# Designing an antibody Fv against SirA

The target was SirA, the sporulation inhibitor of replication protein, from a Mollicutes bacterium. Its site combined helices and loops, with hydrophobic side chains bordered by charged ones. Every structure and outcome described here was computed, not measured.

Target sequence: MRVYYVFVVNDFFASFYNSKPSSLYKIFEQIYNLNKNDIVLGYRIFEQIAIPFNKTNVNEYIYNRHCMELSYSRNVNVHTIKNLYFDEISKLTVYNSHIKIKTNINYPTFIDSLRNFEKNIFVCDFINKDYFWLDKIKKETLV

Starting Fv: VH: QVQLKESGPGILQPSQTLSLTCSFSGFSLTDPVILISWIRQPSGKGLEWLAHINLEVGEYYNPSLKSRLKISKDTSNNQVFLKITSVDTADTATYYCVQQVFNYWGQGTSVTVSS VL: DIVLTQSPGSLAVSLGQRATISCRASESLQQGTRNYLHWYQQKPGQPPKLLIYRASNRASGIPDRFSGSGSRTDFTLTINPVEADDVATYYCQQMRTVPVTFGAGTKLEIK

This is the structural model for those sequences.
């Protein structure tokens, strides 16, 4: 089971970290690992780098791409794909600061769905220490 | 707690290389978060951004000055450096180092290029 | 490069009145719901001091009489009421893209 965290990075910091995604990952990883006593400072750092999601726009975008698929369901900010033919069980939750994707496969359908939503999408798997810019991952790799 | 202090030559002559040092402290998170910028201001005039550096990776320069600028760092001593080659009187200004993520400014160092 | 045009270049306001300073950008400073335009106050012999970040957010320790508004290309700093301590030059700055650029400044004086 993998958990992906999805962020939109503002243009200024995206241009700075575009060639060094490992540095950006370290920042997000440190924020992820902060204890409750440091959460205010972590939010201040995060706020400088990331752009909040418009939850309504994101939820509608995901719904419109998947609403005709039998494997898809939605409950408010939570989107689910259960596709037993391709052995995918994925749950996408939209928060203001990030999108969270829990999945049983390496590159779930929802990651590909987000490719055209916004530029500067940065994806982190903090457990496996994996990270990438979404626009830098080829579609062939996701399939 | 967060402190930045600029140091430089005060006075230099045309064609010389201006070397500036920014010494800083109070950044307790990570090197990837630290973004140090150089900004200058001629007396009685506006502000001009010159360059910035991330203390781990990455240098960016004002394109109008890029051929004359070099920003570098010494992470062991918490210092960032700026060099400006082939100075002339137009480079006379107060030079500031700035931690941009949290918007902390040094007091500035005055540089005069005398003819 | 994004050019920032401030107006007026100078402004004289009576104590207790409203001061309004404009900043216009040559390109939109908006990304998502955020506008990457900042306002600074600078007094002689001092570094610039951040007043407003991302168009409308007061920096820590900045009194309520300072406010920012606007979006995309048109932004306003409002000082209401003006106090004697507000005599300074005010700069807008954009940080949407590199190179970072500033407006030319607006000098505020008391009548």
């Amino acid at each position: 089971m993998r958990v992906y965290y999805v962020f939109v990075v503002n243009d200024f910091f995206a241009s700075f970290y575009n060639s060094k995604p490992s540095s950006l990952y370290k920042i997000f990883e440190q924020i992820y690992n902060l204890n409750k006593n440091d959460i205010v400072l972590g939010y201040r750092i995060f706020e400088q780098i990331a752009i909040p999601f418009n939850k309504t726009n994101v939820n509608e975008y995901i719904y419109n791409r998947h609403c005709m698929e039998l494997s898809y369901s939605r409950n408010v900010n939570v989107h689910t794909i259960k596709n037993l033919y391709f052995d995918e069980i994925s749950k996408l939750t939209v928060y203001n600061s990030h999108i969270k994707i829990k999945t049983n496969i390496n590159y779930p359908t929802f990651i590909d769905s987000l490719r055209n939503f916004e530029k500067n999408i940065f994806v982190c798997d903090f457990i496996n220490k994996d990270y990438f810019w979404l626009d830098k991952i080829k579609k062939e790799t996701l399939v | 707690q967060v402190q930045l202090k600029e140091s430089g030559p005060g006075i230099l002559q045309p064609s010389q290389t201006l070397s500036l040092t920014c010494s800083f402290s109070g950044f307790s998170l990570t090197d990837p978060v630290i973004l140090i910028s150089w900004i200058r201001q001629p007396s009685g005039k506006g502000l001009e951004w010159l360059a910035h550096i991330n203390l781990e990776v990455g240098e960016y320069y004002n394109p109008s000055l890029k051929s004359r600028l070099k920003i570098s760092k010494d992470t062991s001593n918490n210092q960032v450096f700026l060099k400006i080659t082939s100075v002339d009187t137009a480079d006379t200004a107060t030079y500031y180092c700035v931690q941009q993520v949290f918007n902390y400014w040094g007091q500035g160092t005055s540089v005069t290029v005398s003819s | 490069d994004i050019v920032l045009t401030q107006s007026p270049g100078s402004l004289a306001v009576s104590l207790g009145q409203r001061a309004t300073i404009s900043c216009r950008a040559s390109e939109s400073l908006q990304q998502g719901t955020r506008n990457y335009l900042h306002w600074y106050q600078q007094k002689p012999g001092q570094p610039p001091k951040l007043l407003i970040y991302r168009a409308s957010n007061r920096a820590s320790g900045i009194p309520d009489r300072f406010s920012g508004s606007g979006s995309r290309t048109d932004f306003t700093l409002t000082i209401n009421p003006v106090e004697a301590d507000d005599v300074a030059t005010y700069y807008c700055q954009q940080m949407r893209t590199v190179p970072v650029t500033f407006g030319a400044g607006t000098k505020l004086e008391i009548k």

Numbering is sequential along each chain. The prefixes H: and L: mark the binder's heavy and light chains, and unprefixed residues are the target's. Initially, both chains surrounded Phe12, the heavy chain covered Phe16, Ile27 and Ile45, and light-chain arginines paired with Asp11 and Glu47.

## The heavy-chain loops and the target helices

With phenylalanine in place of H:Pro32, isoleucine in place of H:Glu56 and methionine in place of H:Val57, predicted recognition of SirA was far poorer. The original residues had supplied a backbone hydrogen bond to Tyr17, a salt bridge to Lys26 and contact with Lys20, respectively. This candidate could not be placed reliably, leaving the cause unresolved.

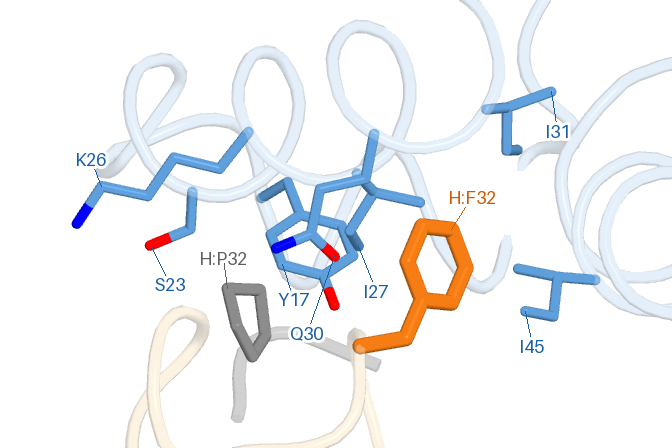
Phenylalanine (orange) in place of H:Pro32 (gray), overlaid on the earlier pose, with target Tyr17, Lys26 and Ile27 in blue. Here and below, any dashes link polar atoms that lie close in one sampled model; the description keeps to bonds found in a majority of the models.

The binder bearing isoleucine in place of H:Val33, lysine in place of L:Tyr36 and phenylalanine in place of L:Val98 was predicted to stick far worse than the running best. H:Val33 had rested against Ile27 and Ile45, L:Tyr36 against Asn10, and L:Val98 against Phe12. No trustworthy arrangement emerged to explain the loss.

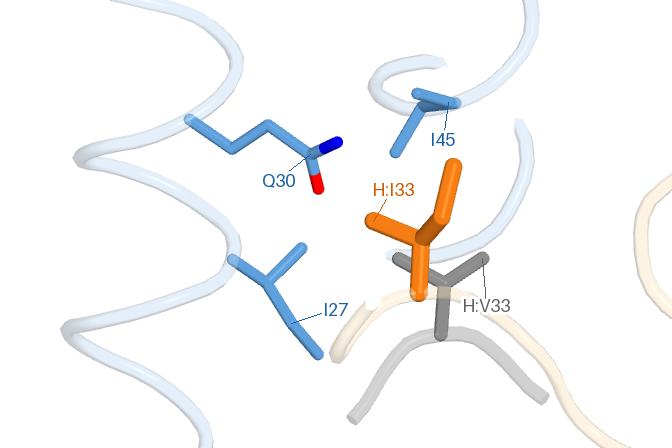
Isoleucine in place of H:Val33, with target Ile27, Gln30 and Ile45.

The model said that aspartate in place of H:Gly58 and glycine in place of H:Tyr60 weakened the interface. The tyrosine's contact with Phe16 vanished, while the aspartate only grazed Phe16 and Lys20. Lost packing or altered loop flexibility may have contributed.

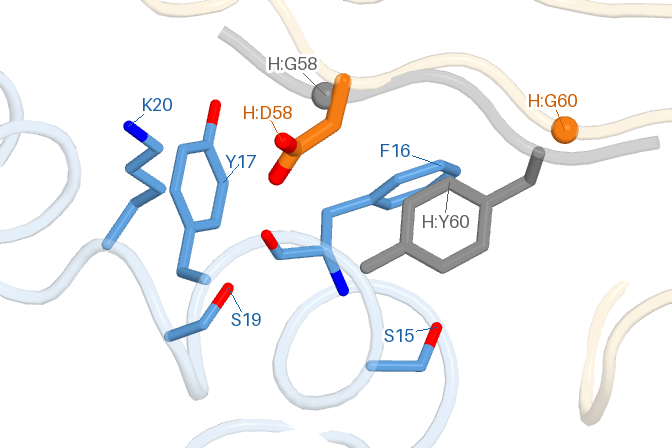
Aspartate in place of H:Gly58 and glycine in place of H:Tyr60, with target Phe16 and Lys20.

With leucine in place of H:Pro32, phenylalanine in place of H:Tyr60 and leucine in place of L:Gly32, predicted recognition was better, making this candidate the running best. H:Leu32 kept the backbone bond to Tyr17. H:Phe60 made no lasting contact, though H:Val57 now met Phe16. Where glycine had only brushed Ile51, L:Leu32 lay against Val8, Ile51 and Glu118. Covering that largely hydrophobic patch plausibly helped, but no edit was isolated.

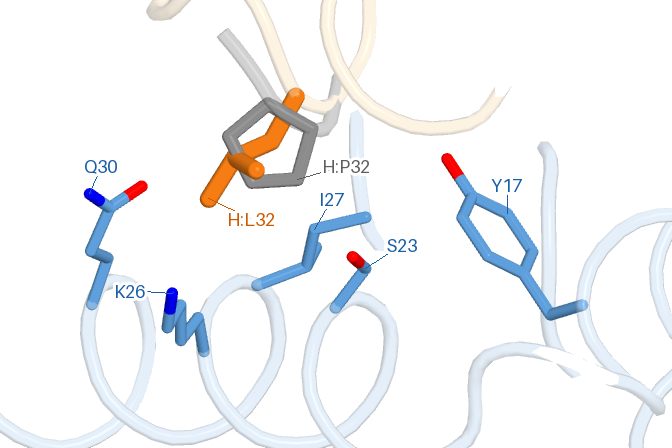
Leucine in place of H:Pro32, with target Tyr17, Lys26 and Ile27.

## CDR-L1 beside Ile51

The binder bearing tryptophan in place of L:Leu32 was expected to stick far worse than the running best. Tryptophan kept leucine's partners, added Pro52, Phe53 and Phe117, and hydrogen-bonded to Glu118, while H:Val101 lost Phe13. The richer local contacts did not explain the result; perhaps the bulky ring shifted the rest of the Fv.

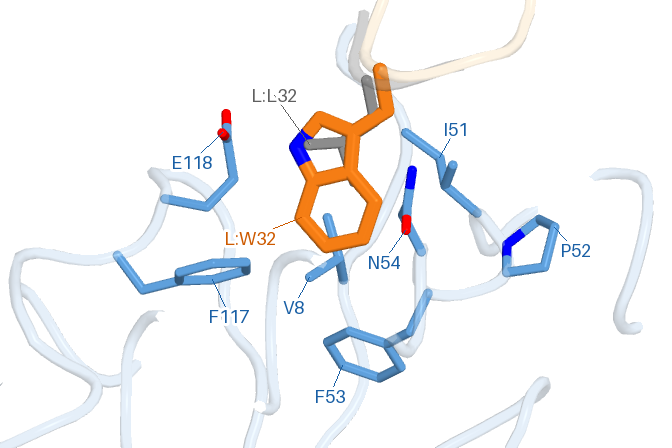
Tryptophan in place of L:Leu32, with target Val8, Ile51, Phe53 and Glu118.

The model said that serine in place of L:Gln31 greatly weakened the interface. Glutamine had hydrogen-bonded to Asp11 and the Val9 backbone while lying against Asn10 and Ile51. The candidate's placement was uncertain, but serine was probably too short to replace that amide's network.

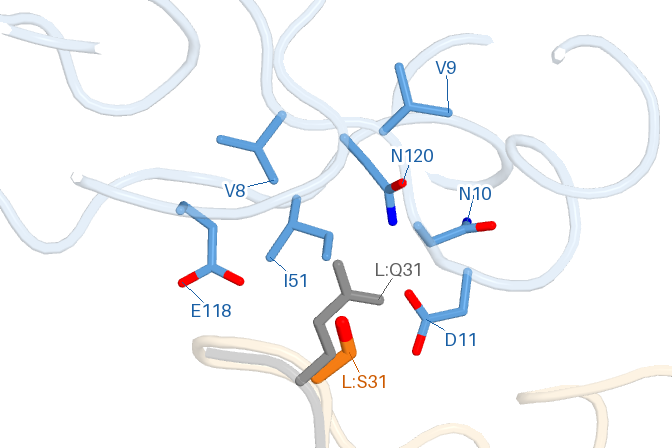
Serine in place of L:Gln31, with target Val9, Asn10 and Asp11.

## The Phe12 patch and its flanks

With isoleucine in place of both H:Leu35 and L:Met95, predicted recognition improved, and both edits were carried forward. H:Ile35 added Phe13 to leucine's contacts with Phe12 and Phe16, L:Ile95 stayed against Phe12, and L:Leu32 gained Phe117. The beta-branched side chains may together have fitted this aromatic cluster better.

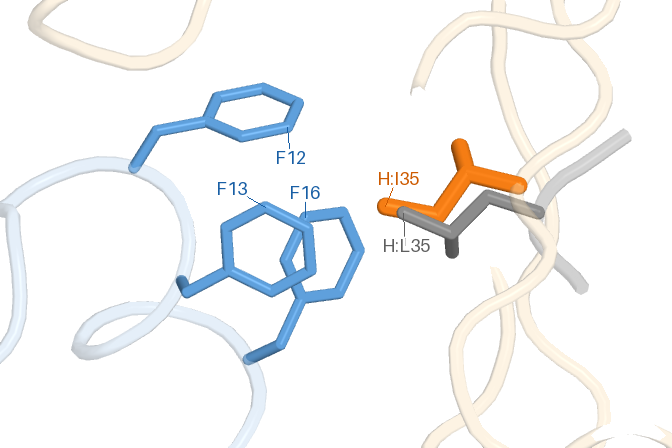
Isoleucine in place of H:Leu35, with target Phe12, Phe13 and Phe16.

The binder bearing phenylalanine in place of both H:Leu32 and L:Leu32, serine in place of L:Thr33 and methionine in place of L:Val100 was predicted to stick far worse. H:Phe32 lost the Tyr17 bond and the packing against Lys26 and Ile27. L:Phe32 lost Phe117, and serine gave up threonine's bond to the Pro52 backbone. Methionine's closer contact with Phe12 apparently could not compensate.

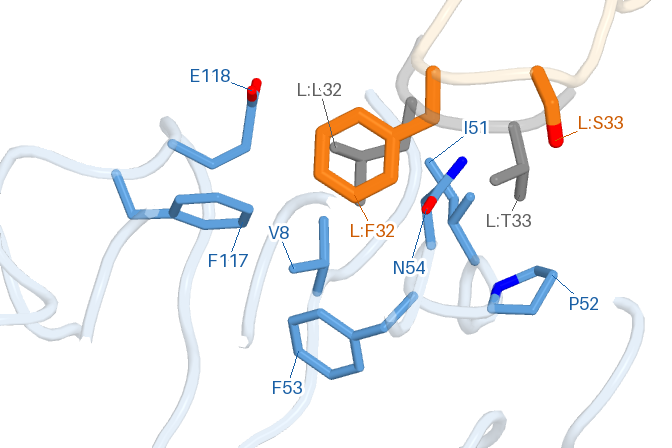
Phenylalanine in place of L:Leu32 and serine in place of L:Thr33, with target Ile51, Pro52 and Phe117.

According to the model, phenylalanine in place of both H:Leu32 and L:Tyr36, with aspartate in place of L:Val100, greatly weakened the interface. H:Phe32 again lacked the Tyr17 bond, lying against Ile27, Gln30 and Ile45. L:Phe36 gained Ile51, but aspartate put a charge beside hydrophobic Phe12. Either the lost bond or that charge could have been costly.

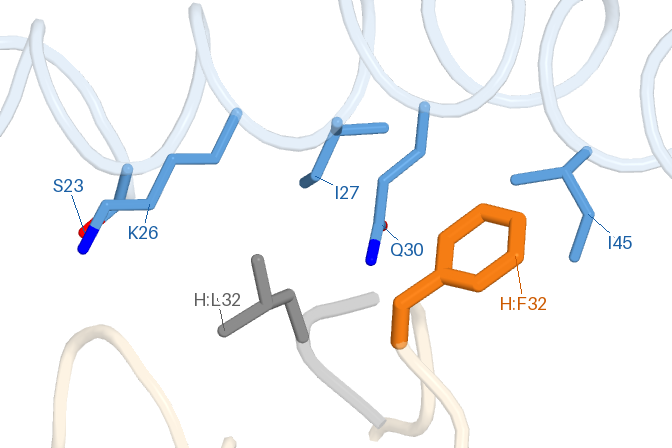
Phenylalanine in place of H:Leu32, with target Ile27, Gln30 and Ile45.

With alanine in place of H:Val33, asparagine in place of H:Glu56, phenylalanine in place of L:Tyr53 and lysine in place of L:Arg54, predicted recognition was poorer. Alanine scarcely reached valine's partners, Ile27 and Ile45. The salt bridges from H:Glu56, by then to Lys20, and from L:Arg54 to Glu47 disappeared, as did L:Arg34's bonds to the target backbone. Framework position L:53 lacked steady contact either way, and the losses could not be weighed separately.

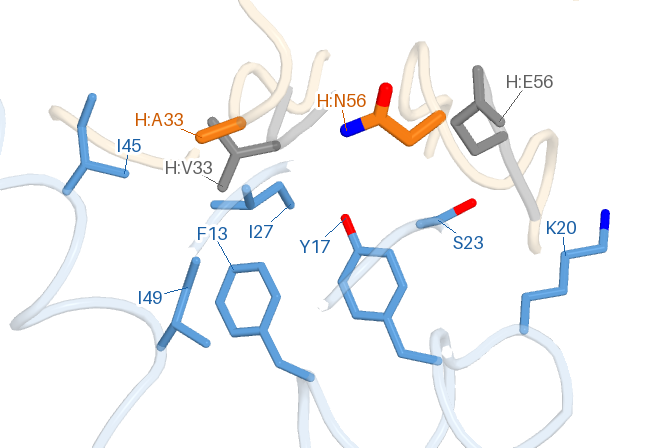
Alanine in place of H:Val33 and asparagine in place of H:Glu56, with target Lys20, Ile27 and Ile45.

The model said that valine in place of H:Ile35 left the interface about as strong. The shorter side chain lost Phe13 but kept Phe12 and Phe16, and H:Val57 gained Lys20. Reaching Phe13 from here thus seemed dispensable. The running best kept isoleucine.

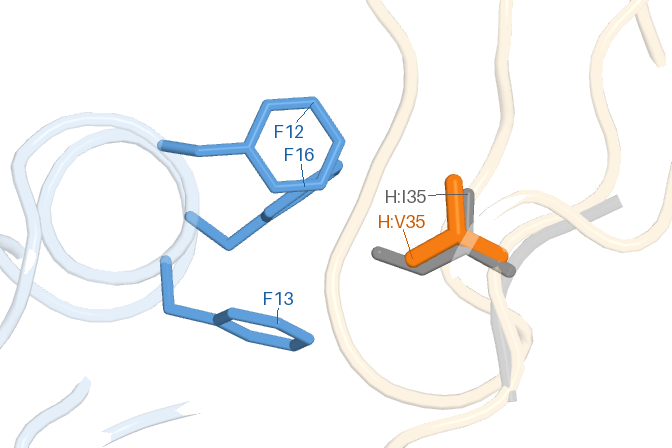
Valine in place of H:Ile35, with target Phe12, Phe13 and Phe16.

## The CDR3 loops and the Glu47 edge

With leucine in place of each of H:Val101, L:Gln30 and L:Arg96, and isoleucine in place of L:Val100, predicted recognition was better, and all were carried forward. H:Leu101 reached Phe13 as well as Gln48, L:Ile100 met Phe12 more fully, and position L:30 still lacked steady contact. L:Leu96 kept the backbone hydrogen bond with Phe12, shedding both arginine's salt bridge to Asp11 and its like-charge approach to Lys119. Fuller packing and less repulsion may have outweighed losing that bridge and the one from H:Glu56 to Lys20.

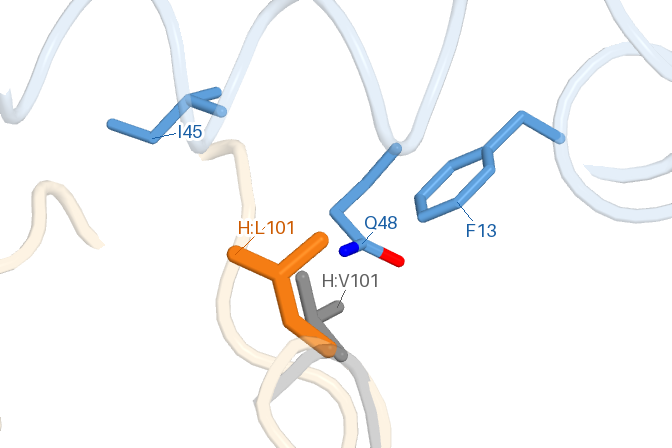
Leucine in place of H:Val101, with target Phe13, Ile45 and Gln48.

The binder bearing threonine in place of H:His52, phenylalanine in place of H:Leu101, valine in place of H:Phe102 and methionine in place of L:Arg54 was expected to stick far worse. H:Phe101 gained Ile45 and Ile49, but threonine lost Phe12, valine only skimmed Leu41, Arg44 and Gln48, and neutral methionine could not form the Glu47 salt bridge. H:Leu32 also lost its Tyr17 bond, suggesting that the disturbance spread.

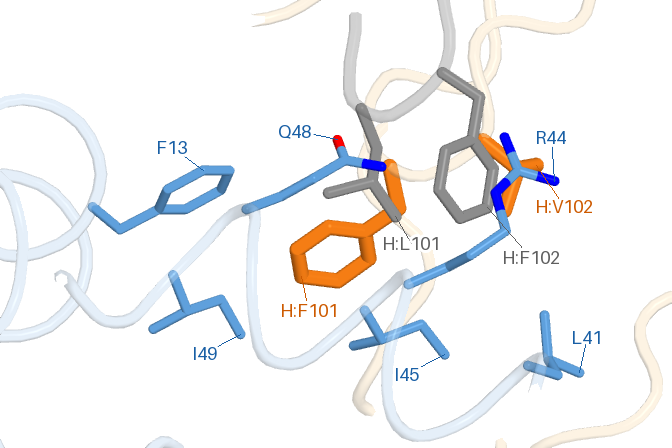
Phenylalanine in place of H:Leu101 and valine in place of H:Phe102, with target Phe13, Leu41, Arg44 and Gln48.

The model said that serine in place of L:Pro99 strengthened the interface, and this candidate became the running best. Neither residue touched SirA consistently, so direct contacts offered no explanation. Neighbouring L:Val98 gained Phe16, while L:Gln31 lost packing against Asp11. Releasing proline's backbone constraint may have let CDR-L3 settle differently.

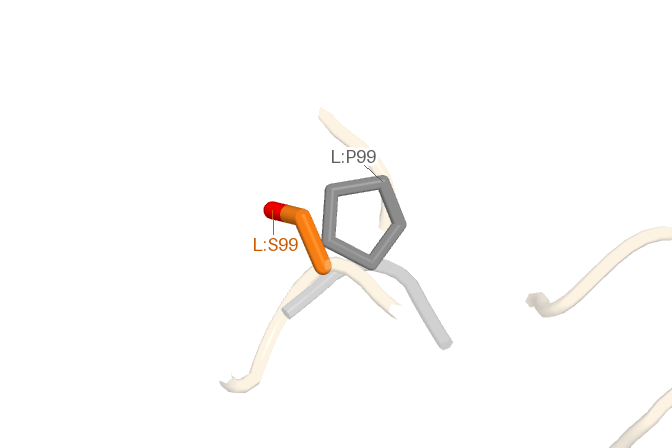
Serine in place of L:Pro99, with no target residue near enough to draw.

With proline in place of L:Arg34, predicted recognition was poorer. Arginine had formed a salt bridge with Glu47, hydrogen-bonded to the Glu47 and Ala50 backbones, and lain along Ile51 and Pro52. Proline, uncharged and unable to donate hydrogen bonds, kept only Ile51, which probably explained the decline.

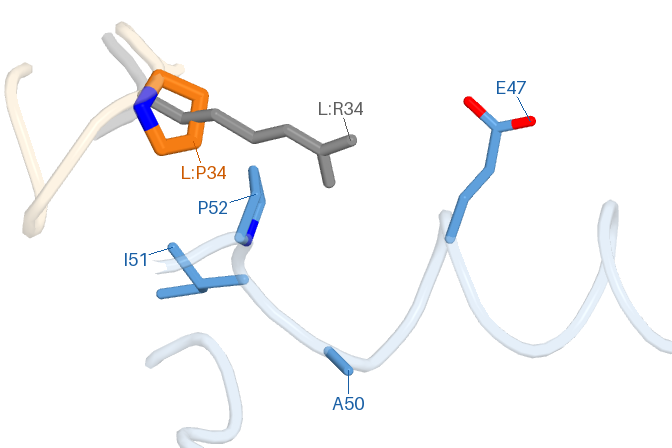
Proline in place of L:Arg34, with target Glu47, Ala50, Ile51 and Pro52.

## The whole interface

The overall best was the candidate that introduced L:Ser99, predicted to bind far better than the starting Fv. It also carried H:Leu32, H:Ile35, H:Phe60, H:Leu101, L:Leu30, L:Leu32, L:Ile95, L:Leu96 and L:Ile100.

Final Fv: VH: QVQLKESGPGILQPSQTLSLTCSFSGFSLTDLVIIISWIRQPSGKGLEWLAHINLEVGEFYNPSLKSRLKISKDTSNNQVFLKITSVDTADTATYYCVQQLFNYWGQGTSVTVSS VL: DIVLTQSPGSLAVSLGQRATISCRASESLLQLTRNYLHWYQQKPGQPPKLLIYRASNRASGIPDRFSGSGSRTDFTLTINPVEADDVATYYCQQILTVSITFGAGTKLEIK

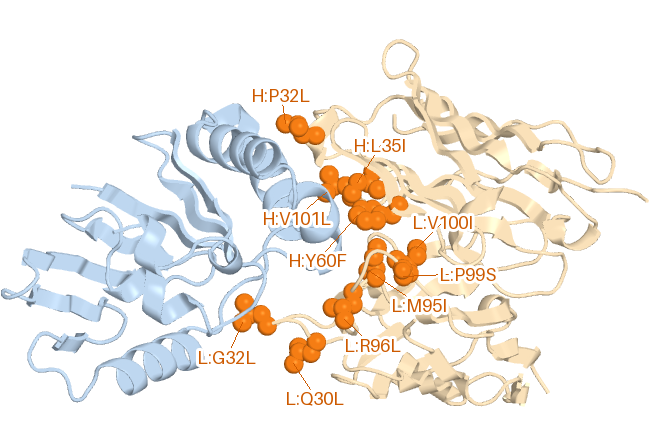
The final complex, with SirA pale blue, the binder pale orange and the changed side chains as orange spheres.

The predictions favored medium-sized aliphatic side chains on SirA's hydrophobic patches, although most arrived in groups. Around Phe12, Phe13 and Phe16, that meant isoleucine or valine at H:35, leucine at H:101 and isoleucine at L:95 and L:100, with serine rather than proline at L:99. Leucine suited H:32 beside Ile27 and L:32 beside Val8 and Ile51, while H:His52 and H:Phe102 retained their rings.

At the polar edges, the predictions favored keeping L:Gln31 and L:Arg34, long hydrogen-bond donors that reached the target backbone. Less directly, they supported the L:Arg54 salt bridge to Glu47 and the H:32 backbone bond to Tyr17. They argued against tryptophan at L:32 and, from combined edits only, against phenylalanine at H:32, a charge at L:100 and smaller side chains at H:33 or H:102.